User: The target is a DUF493 domain-containing protein from Nautilia sp.

Target sequence: MEKNQEAKINYPCEWEFCVFGKDKEKLHDAIKECLPNHFDHKHSKSHKSFHSQKAKVIVNSEEERNELYKKLQEHPEVKFIL

Starting binder: SDEDEILEKLLKIIRQVIRVVVFSDPEIKNEITDAIEKFPDPDDAKDLLEELIEIFEKYAKQSKEYKKAAKKLKKLLKELDQ

The two are predicted to dock like this:
């Protein structure tokens, strides 16, 4: 019986985006615009240069996750995503 | 300030590498996220660069892109130290 290496991510899955921006309120709004079905939206850190916020989504495929990542990345108020 | 500019360069490098690799490997995503949120201030840029270099070198065997990212971060660290 052959052992196959399993995929690192099985879908559907819960994915948490950590999103960084310079304006706390605009960053919050960007997450609501880009991730309309998100949950557990919370502020994480504030510092001199930027703020971070986290939000979770259920993604049904790698393609959906990549689409959401790109949508966030292209938003003018989002500086950086993890 | 010069520190803010260095931080923006750092985030740009991380964004480029993360777009390629974080979608495939949530473990390094979590380590990078923790590092960035642990050191959010521009005054901590040197410590953040050192930690990020260690993270990318830890995973460098898995991808030449992580090795390239570590090299870019080392060059940026030298710019801070002169």
């Amino acid at each position: 019986m052959e052992k196959n290496q399993e995929a690192k991510i099985n879908y559907p899955c819960e994915w948490e985006f950590c999103v960084f921006g310079k304006d706390k309120e605009k960053l919050h709004d960007a997450i609501k615009e880009c991730l309309p079905n998100h949950f557990d939206h919370k502020h994480s850190k504030s510092h001199k240069s930027f703020h971070s916020q986290k939000a979770k989504v259920i993604v049904n495929s790698e393609e959906e996750r990549n689409e959401l990542y790109k949508k966030l990345q292209e938003h003018p108020e989002v500086k950086f995503i993890l | 300030s010069d520190e803010d500019e260095i931080l923006e360069k750092l985030l740009k490098i991380i964004r480029q590498v993360i777009r390629v690799v974080v979608f495939s490997d949530p473990e390094i995503k979590n380590e990078i996220t923790d590092a960035i949120e642990k050191f959010p201030d521009p005054d901590d840029a040197k410590d953040l660069l050192e930690e990020l270099i260690e993270i990318f070198e830890k995973y460098a065997k898995q991808s030449k892109e992580y090795k390239k990212a570590a090299k870019k971060l080392k060059k940026l660290l030298k710019e801070l130290d002169q």

Reply: Every structure and binding outcome here is predicted, not measured.

User: The first design is E8D+K29S+E37Y+Q62R. Binder K29 touches target W15, E16 and L82, while E8 and Q62 lack steady contacts. Binder E37 meets target F20, hydrogen-bonds to S44 and S52, and salt-bridges K54. Does predicted affinity stay intact?

Reply: No, predicted affinity drops, and no reliable binding pose emerges. Lost contacts at binder positions 29 and 37 may be responsible.

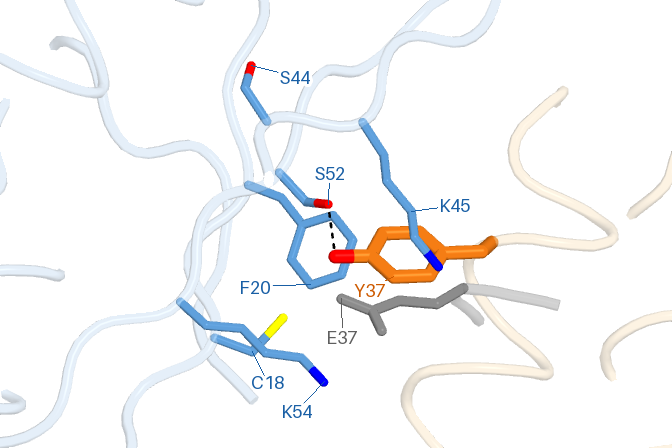
E37Y near target F20, S44, S52 and K54, with the old side chain gray, the new orange and target residues blue. Dashes in these pictures mark polar contacts in a single prediction; only those that persist from model to model count as bonds in the text.

User: Binder L11 rests against target F80, and E37 meets target F20, S44, S52 and K54. Does L11I+E37L weaken the modelled interaction?

Reply: No, the modelled interaction is essentially unaffected, so the start remains the running best. I11 keeps target F80 and L37 keeps target F20. Leucine's hydrophobic packing may offset the lost polar bonds.

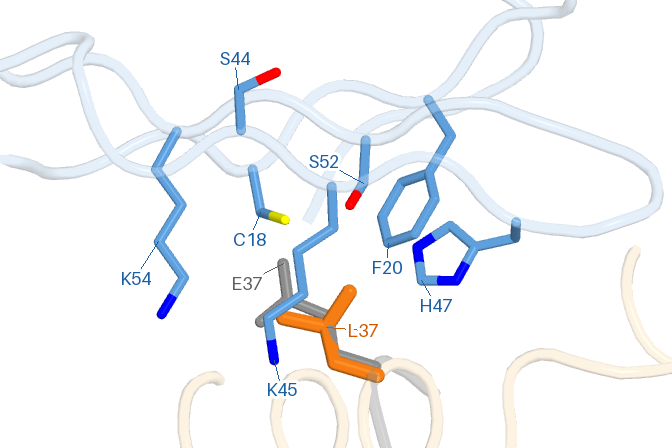
E37L near target F20, S52 and K54.

User: Binder I36 touches target F20, F80 and L82. True or false: I36L is predicted to outperform the running best.

Reply: False, they are predicted to tie. Leucine reaches the same residues, suggesting that this hydrophobic patch accepts either shape.

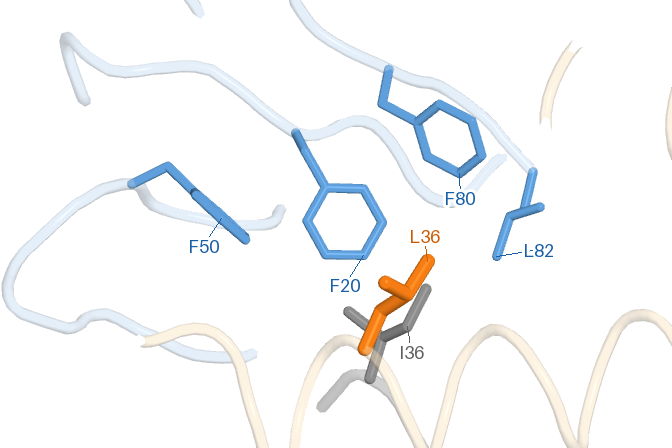
I36L near target F20, F80 and L82.

User: Binder F23 lies against target R65 and N66, and E37 bonds to target S44, S52 and K54. Does F23D+E37S leave predicted binding better or worse?

Reply: Worse, with no dependable pose predicted. Serine cannot form the salt bridge and aspartate lacks the ring's packing surface, so either could contribute.

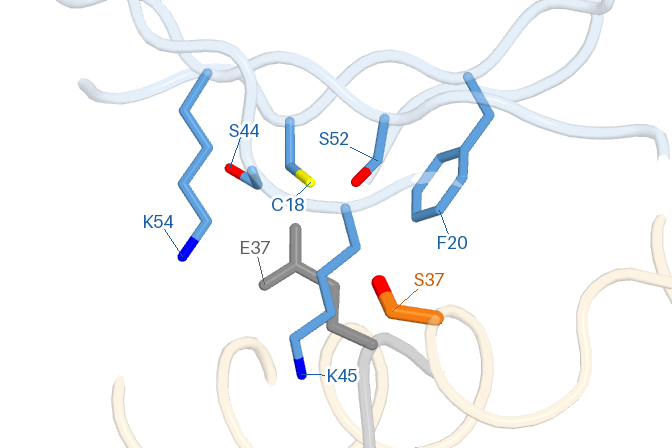
E37S near target S44, S52 and K54.

User: Binder L11 touches target F80, R15 touches target Q73, P40 makes a backbone hydrogen bond to target H47, and L48 has no steady partner. Is L11F+R15E+P40I+L48S a poorer predicted binder?

Reply: No, it is predicted to bind far better and becomes the running best. F11 spans target F20, F50 and F80, while I40 meets target F20, H47 and F50. E15 touches target F80, and S48 makes no lasting contact. Fuller hydrophobic coverage of the aromatic patch plausibly helps, though no mutation is isolated.

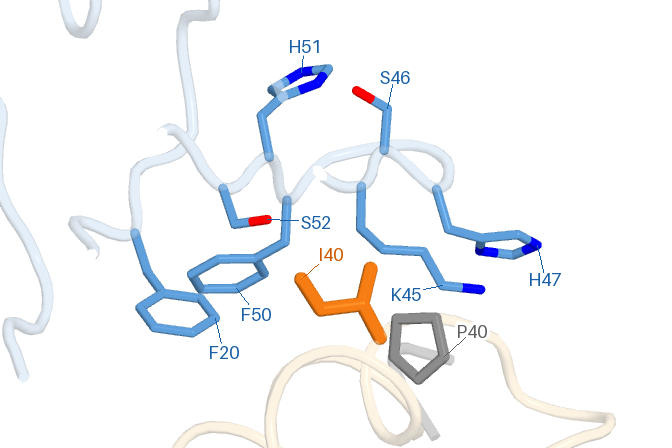
P40I near target F20, H47 and F50.

User: Binder K38 grazes target K45, and I40 covers target F20, H47 and F50. Briefly: K38H+I40A and predicted binding?

Reply: The pair impairs it, and the modelled pose shifts. H38 has no steady contact. A40 keeps target H47 and gains a backbone hydrogen bond to target S49, but alanine seems too small to reach the phenylalanines.

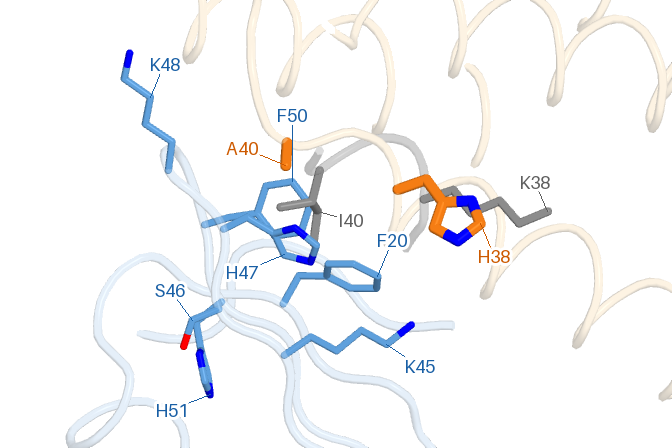
K38H+I40A near target F20, K45, H47 and F50.

User: Binder F11 spans target F20, F50 and F80, and E15 touches target F80. Binder I32 skims target L82, and D41 skims target K45 and H47. Does F11I+E15A+I32V+D41N leave predicted affinity intact?

Reply: No, predicted affinity drops. I11 retains only target F80, V32 still skims target L82, and A15 and N41 have no stable partners. Losing the ring's broad reach is one likely cause.

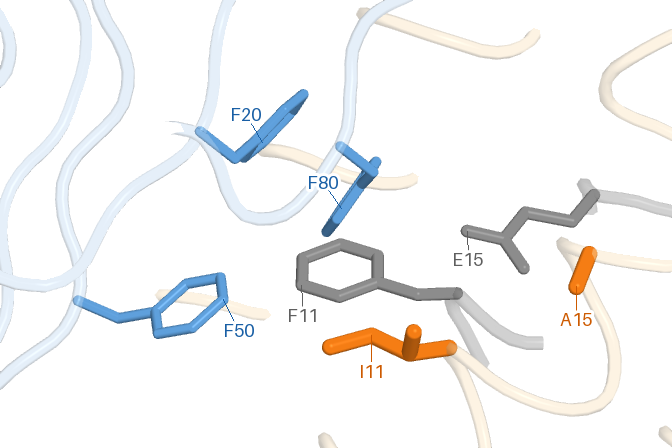
F11I+E15A near target F20, F50 and F80.

User: Binder S24 brushes target E6, A7 and I9, and D25 brushes target A7. Does S24H+D25N weaken the computed interaction?

Reply: No, the computed interaction is about the same. H24 meets target E6 and forms a backbone hydrogen bond with target A7, while N25 loses contact. This binder loop may contribute little.

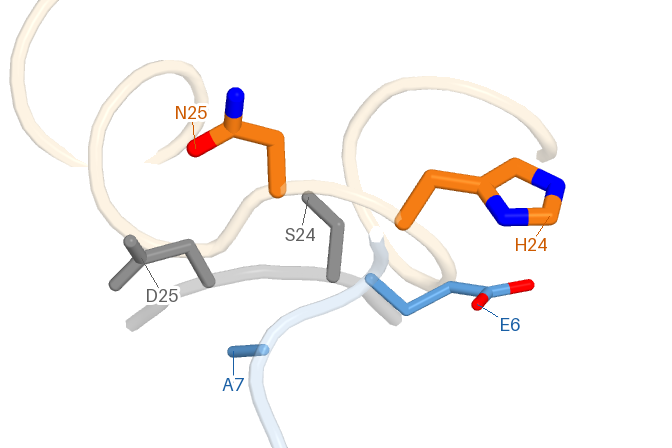
S24H+D25N near target E6 and A7.

User: Binder E15 touches target F80. Binder E37 rests on target C18, F20 and K45 and bonds to S44, S52 and K54. True or false: E15S+E37P is predicted to outperform the running best.

Reply: False, it is predicted to underperform by a wide margin, with no trustworthy pose. Proline cannot make glutamate's side-chain bonds and probably distorts the second helix, although E15S may also matter.

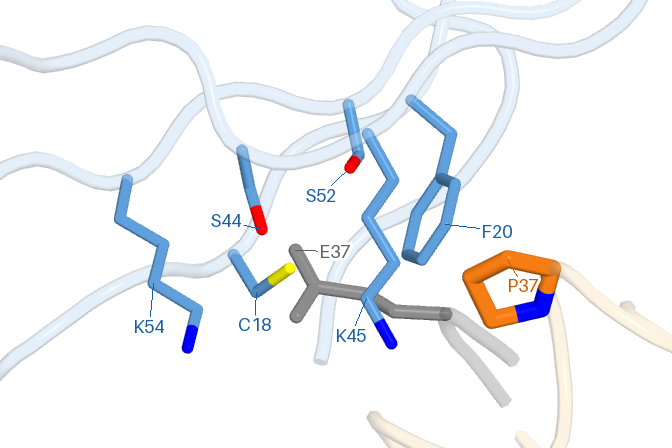
E37P near target S44, S52 and K54.

User: Binder E3, early in the first helix, salt-bridges target K48. Tell me whether E3F leaves predicted binding better or worse.

Reply: Better in the prediction, so it joins the running best. F3 has no steady target contact. Elsewhere, binder I40 gains target K45, while binder D4 and D44 lose contacts. These changes do not readily explain the gain.

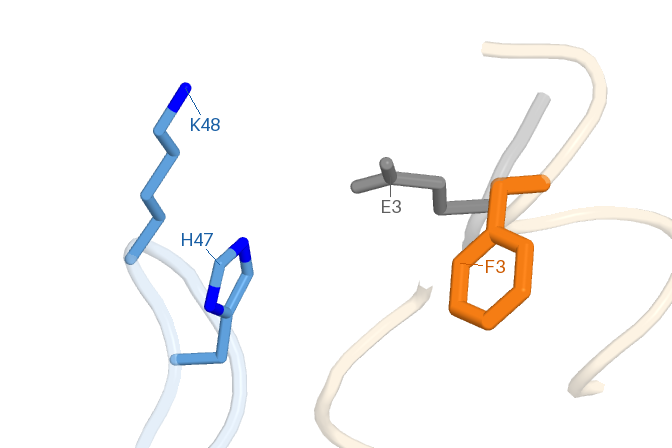
E3F near target H47 and K48.

User: Binder V22 touches target Y69 and L82, and F23 touches target R65 and N66. Binder E37 holds its polar network, and I40 nestles among target F20, F50, S52 and neighbors. Is V22Q+F23V+E37D+I40V a poorer predicted binder?

Reply: Yes, a poorer one in the prediction. Q22 trades its packing for a backbone hydrogen bond to target R65, and V23 meets target E6. D37 keeps its hydrogen bonds but loses target C18, F20 and K54, while V40 loses target S52. The shorter side chains may lack reach.

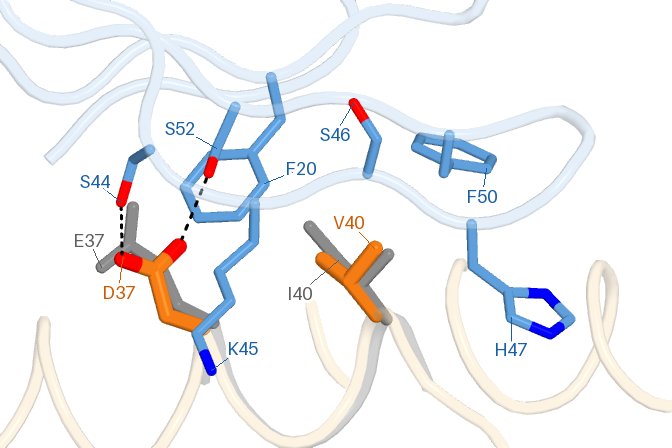
E37D+I40V near target F20, S44 and S52.

User: Binder D34 salt-bridges target K54. Briefly: D34F and predicted binding?

Reply: No appreciable effect is predicted. F34 finds no steady partner, so that salt bridge appears dispensable.

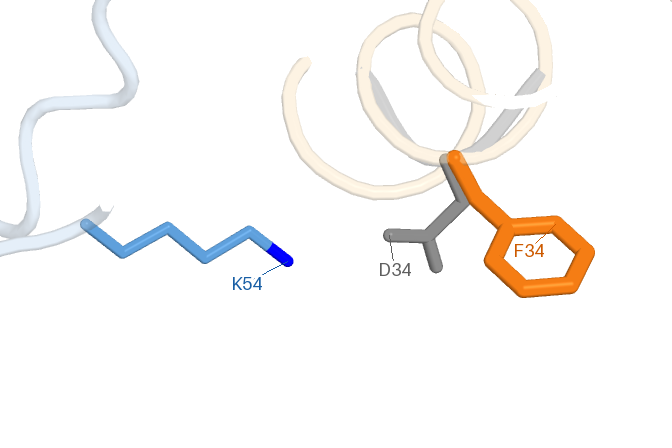
D34F near target K54.

User: Binder E15 touches target F80, S24 grazes target E6 and A7, and T33 meets target C18 and L82. Binder I40 contacts target F20, K45, S46, H47, F50 and S52. Does E15T+S24D+T33I+I40L leave predicted affinity intact?

Reply: No, predicted affinity falls. T15 only brushes target Q73 and F80, D24 meets target I9, and I33 keeps threonine's partners. L40 retains just target F20 and K45, so leucine may fit less well, though the mutations cannot be separated here.

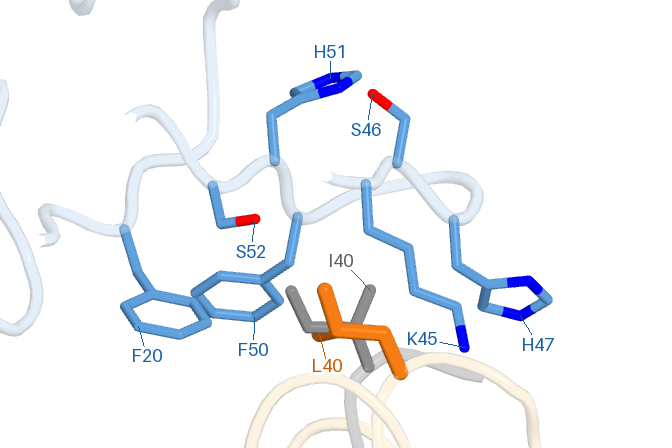
I40L near target F20, K45, H47 and F50.

User: Binder F23 lies against target R65 and N66, and I36 against target F20 and L82. Does F23M+I36L weaken the modelled interaction?

Reply: No, the modelled interaction tightens, making this the running best. M23 merely grazes target A7 and E62, while L36 sits on target F20 and F80. The earlier tie for I36L hints that F23M matters, but the background has changed, and the contacts offer no clear explanation.

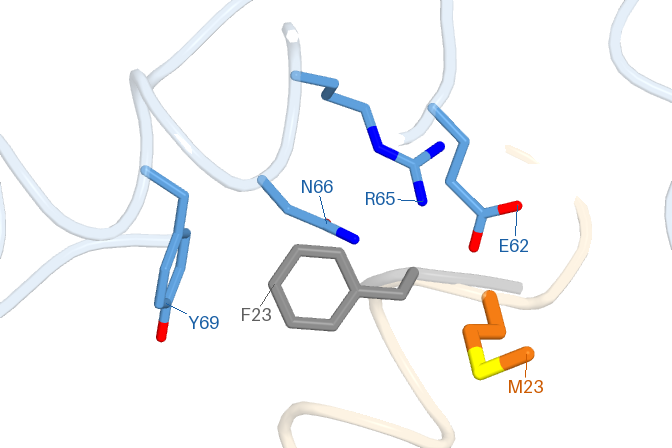
F23M near target E62, R65 and N66.

User: Binder T33 now touches target C18. True or false: T33I is predicted to outperform the running best.

Reply: False, it is predicted to underperform. I33 adds target L82, but binder P26 loses target W15. The extra bulk may disturb how the second helix sits.

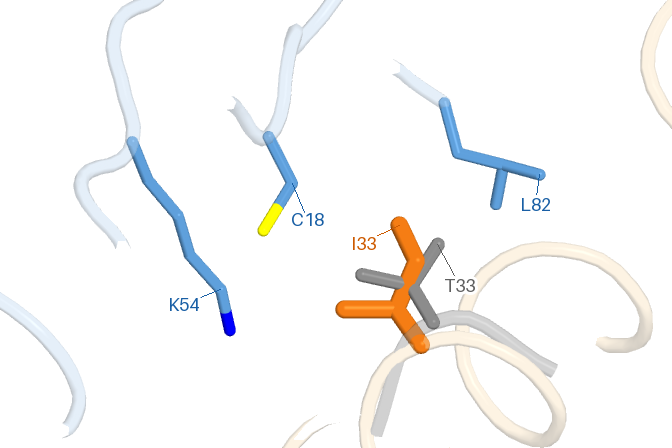
T33I near target C18, K54 and L82.

User: Binder F11, E15 and L36 cover the target's aromatic patch, and E37 bonds to target S44, S52 and K54. Does F11I+E15M+L36M+E37I leave predicted binding better or worse?

Reply: Far worse, and the predicted pose shifts. I11 keeps only target F80, M15 meets target L82, and M36 touches both plus target F20. I37 lies against target F20, H47, F50 and H51. Losing the ring and the polar bonds together may unseat the binder.

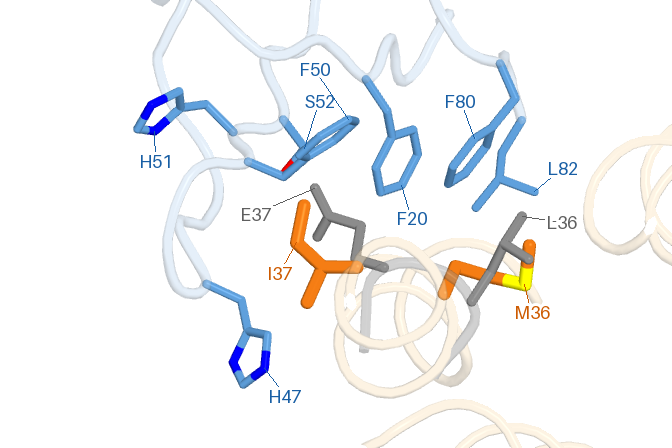
L36M+E37I near target F20, F50 and F80, with the old binder laid onto the new pose.

User: Binder I18 touches target Y69, F80 and L82, and S24 skims target A7. Is I18L+S24L a poorer predicted binder?

Reply: No, it is predicted to be equivalent. L18 keeps only target L82, and L24 brushes target I9 and W15. Binder T33 regains target L82, perhaps compensating for the lost packing.

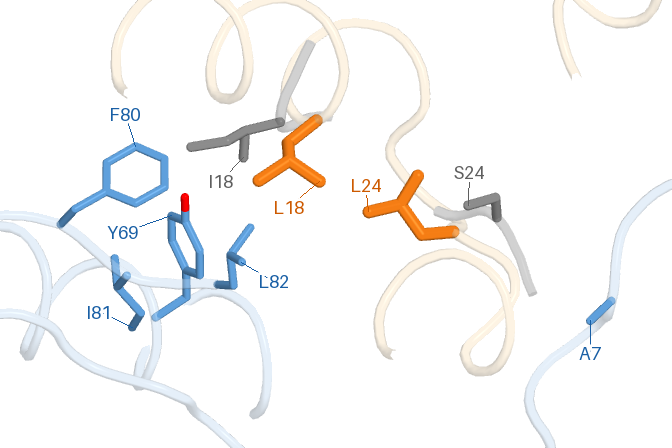
I18L+S24L near target A7, Y69, F80 and L82.

User: Binder T33 touches target C18, and D41, in a loop, grazes target H47. Briefly: T33I+D41K and predicted binding?

Reply: The pair greatly impairs predicted binding. I33 meets target C18 and L82, and K41 rests on target H47, while binder P26 and K29 lose target W15. T33I alone costs less, so D41K seems to add harm, perhaps by bringing positive charge near target K45 and K48.

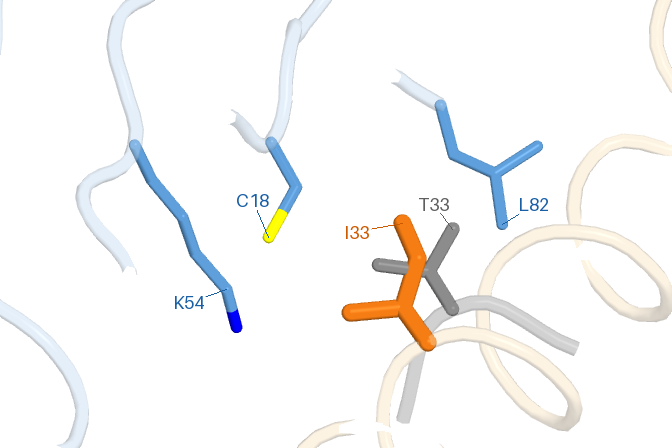
T33I near target C18, K54 and L82.

User: Which design is best overall?

Reply: The one carrying E3F+L11F+R15E+F23M+I36L+P40I+L48S, which is predicted to bind far better than the start, with a confidently modelled interface.

Its sequence: SDFDEILEKLFKIIEQVIRVVVMSDPEIKNEITDALEKFIDPDDAKDSLEELIEIFEKYAKQSKEYKKAAKKLKKLLKELDQ

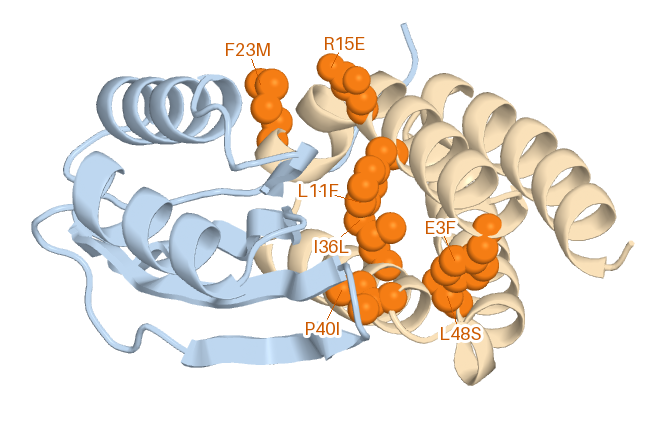
The final complex, with the target pale blue, the binder pale orange and side chains that differ from the start as orange spheres.

User: What does this target want from a binder?

Reply: The predictions favor hydrophobic coverage of the target's strands at F20, F50, F80 and L82. On the binder, that means an aromatic ring at 11, isoleucine at 40, and leucine or isoleucine at 18 and 36, supported by L7 and I14. Beside this patch, they favor a small threonine at 33 against target C18, with binder P26 and K29 on target W15. Glutamate at 37 reaches target S44, S52 and K54, although leucine is tolerated in one design.

They disfavor isoleucine at binder position 33, especially with lysine at 41. Designs that replace F11 or I40, or put proline or a short side chain at 37, also have weaker predicted binding. Those mutations always come with others, so their individual costs remain uncertain.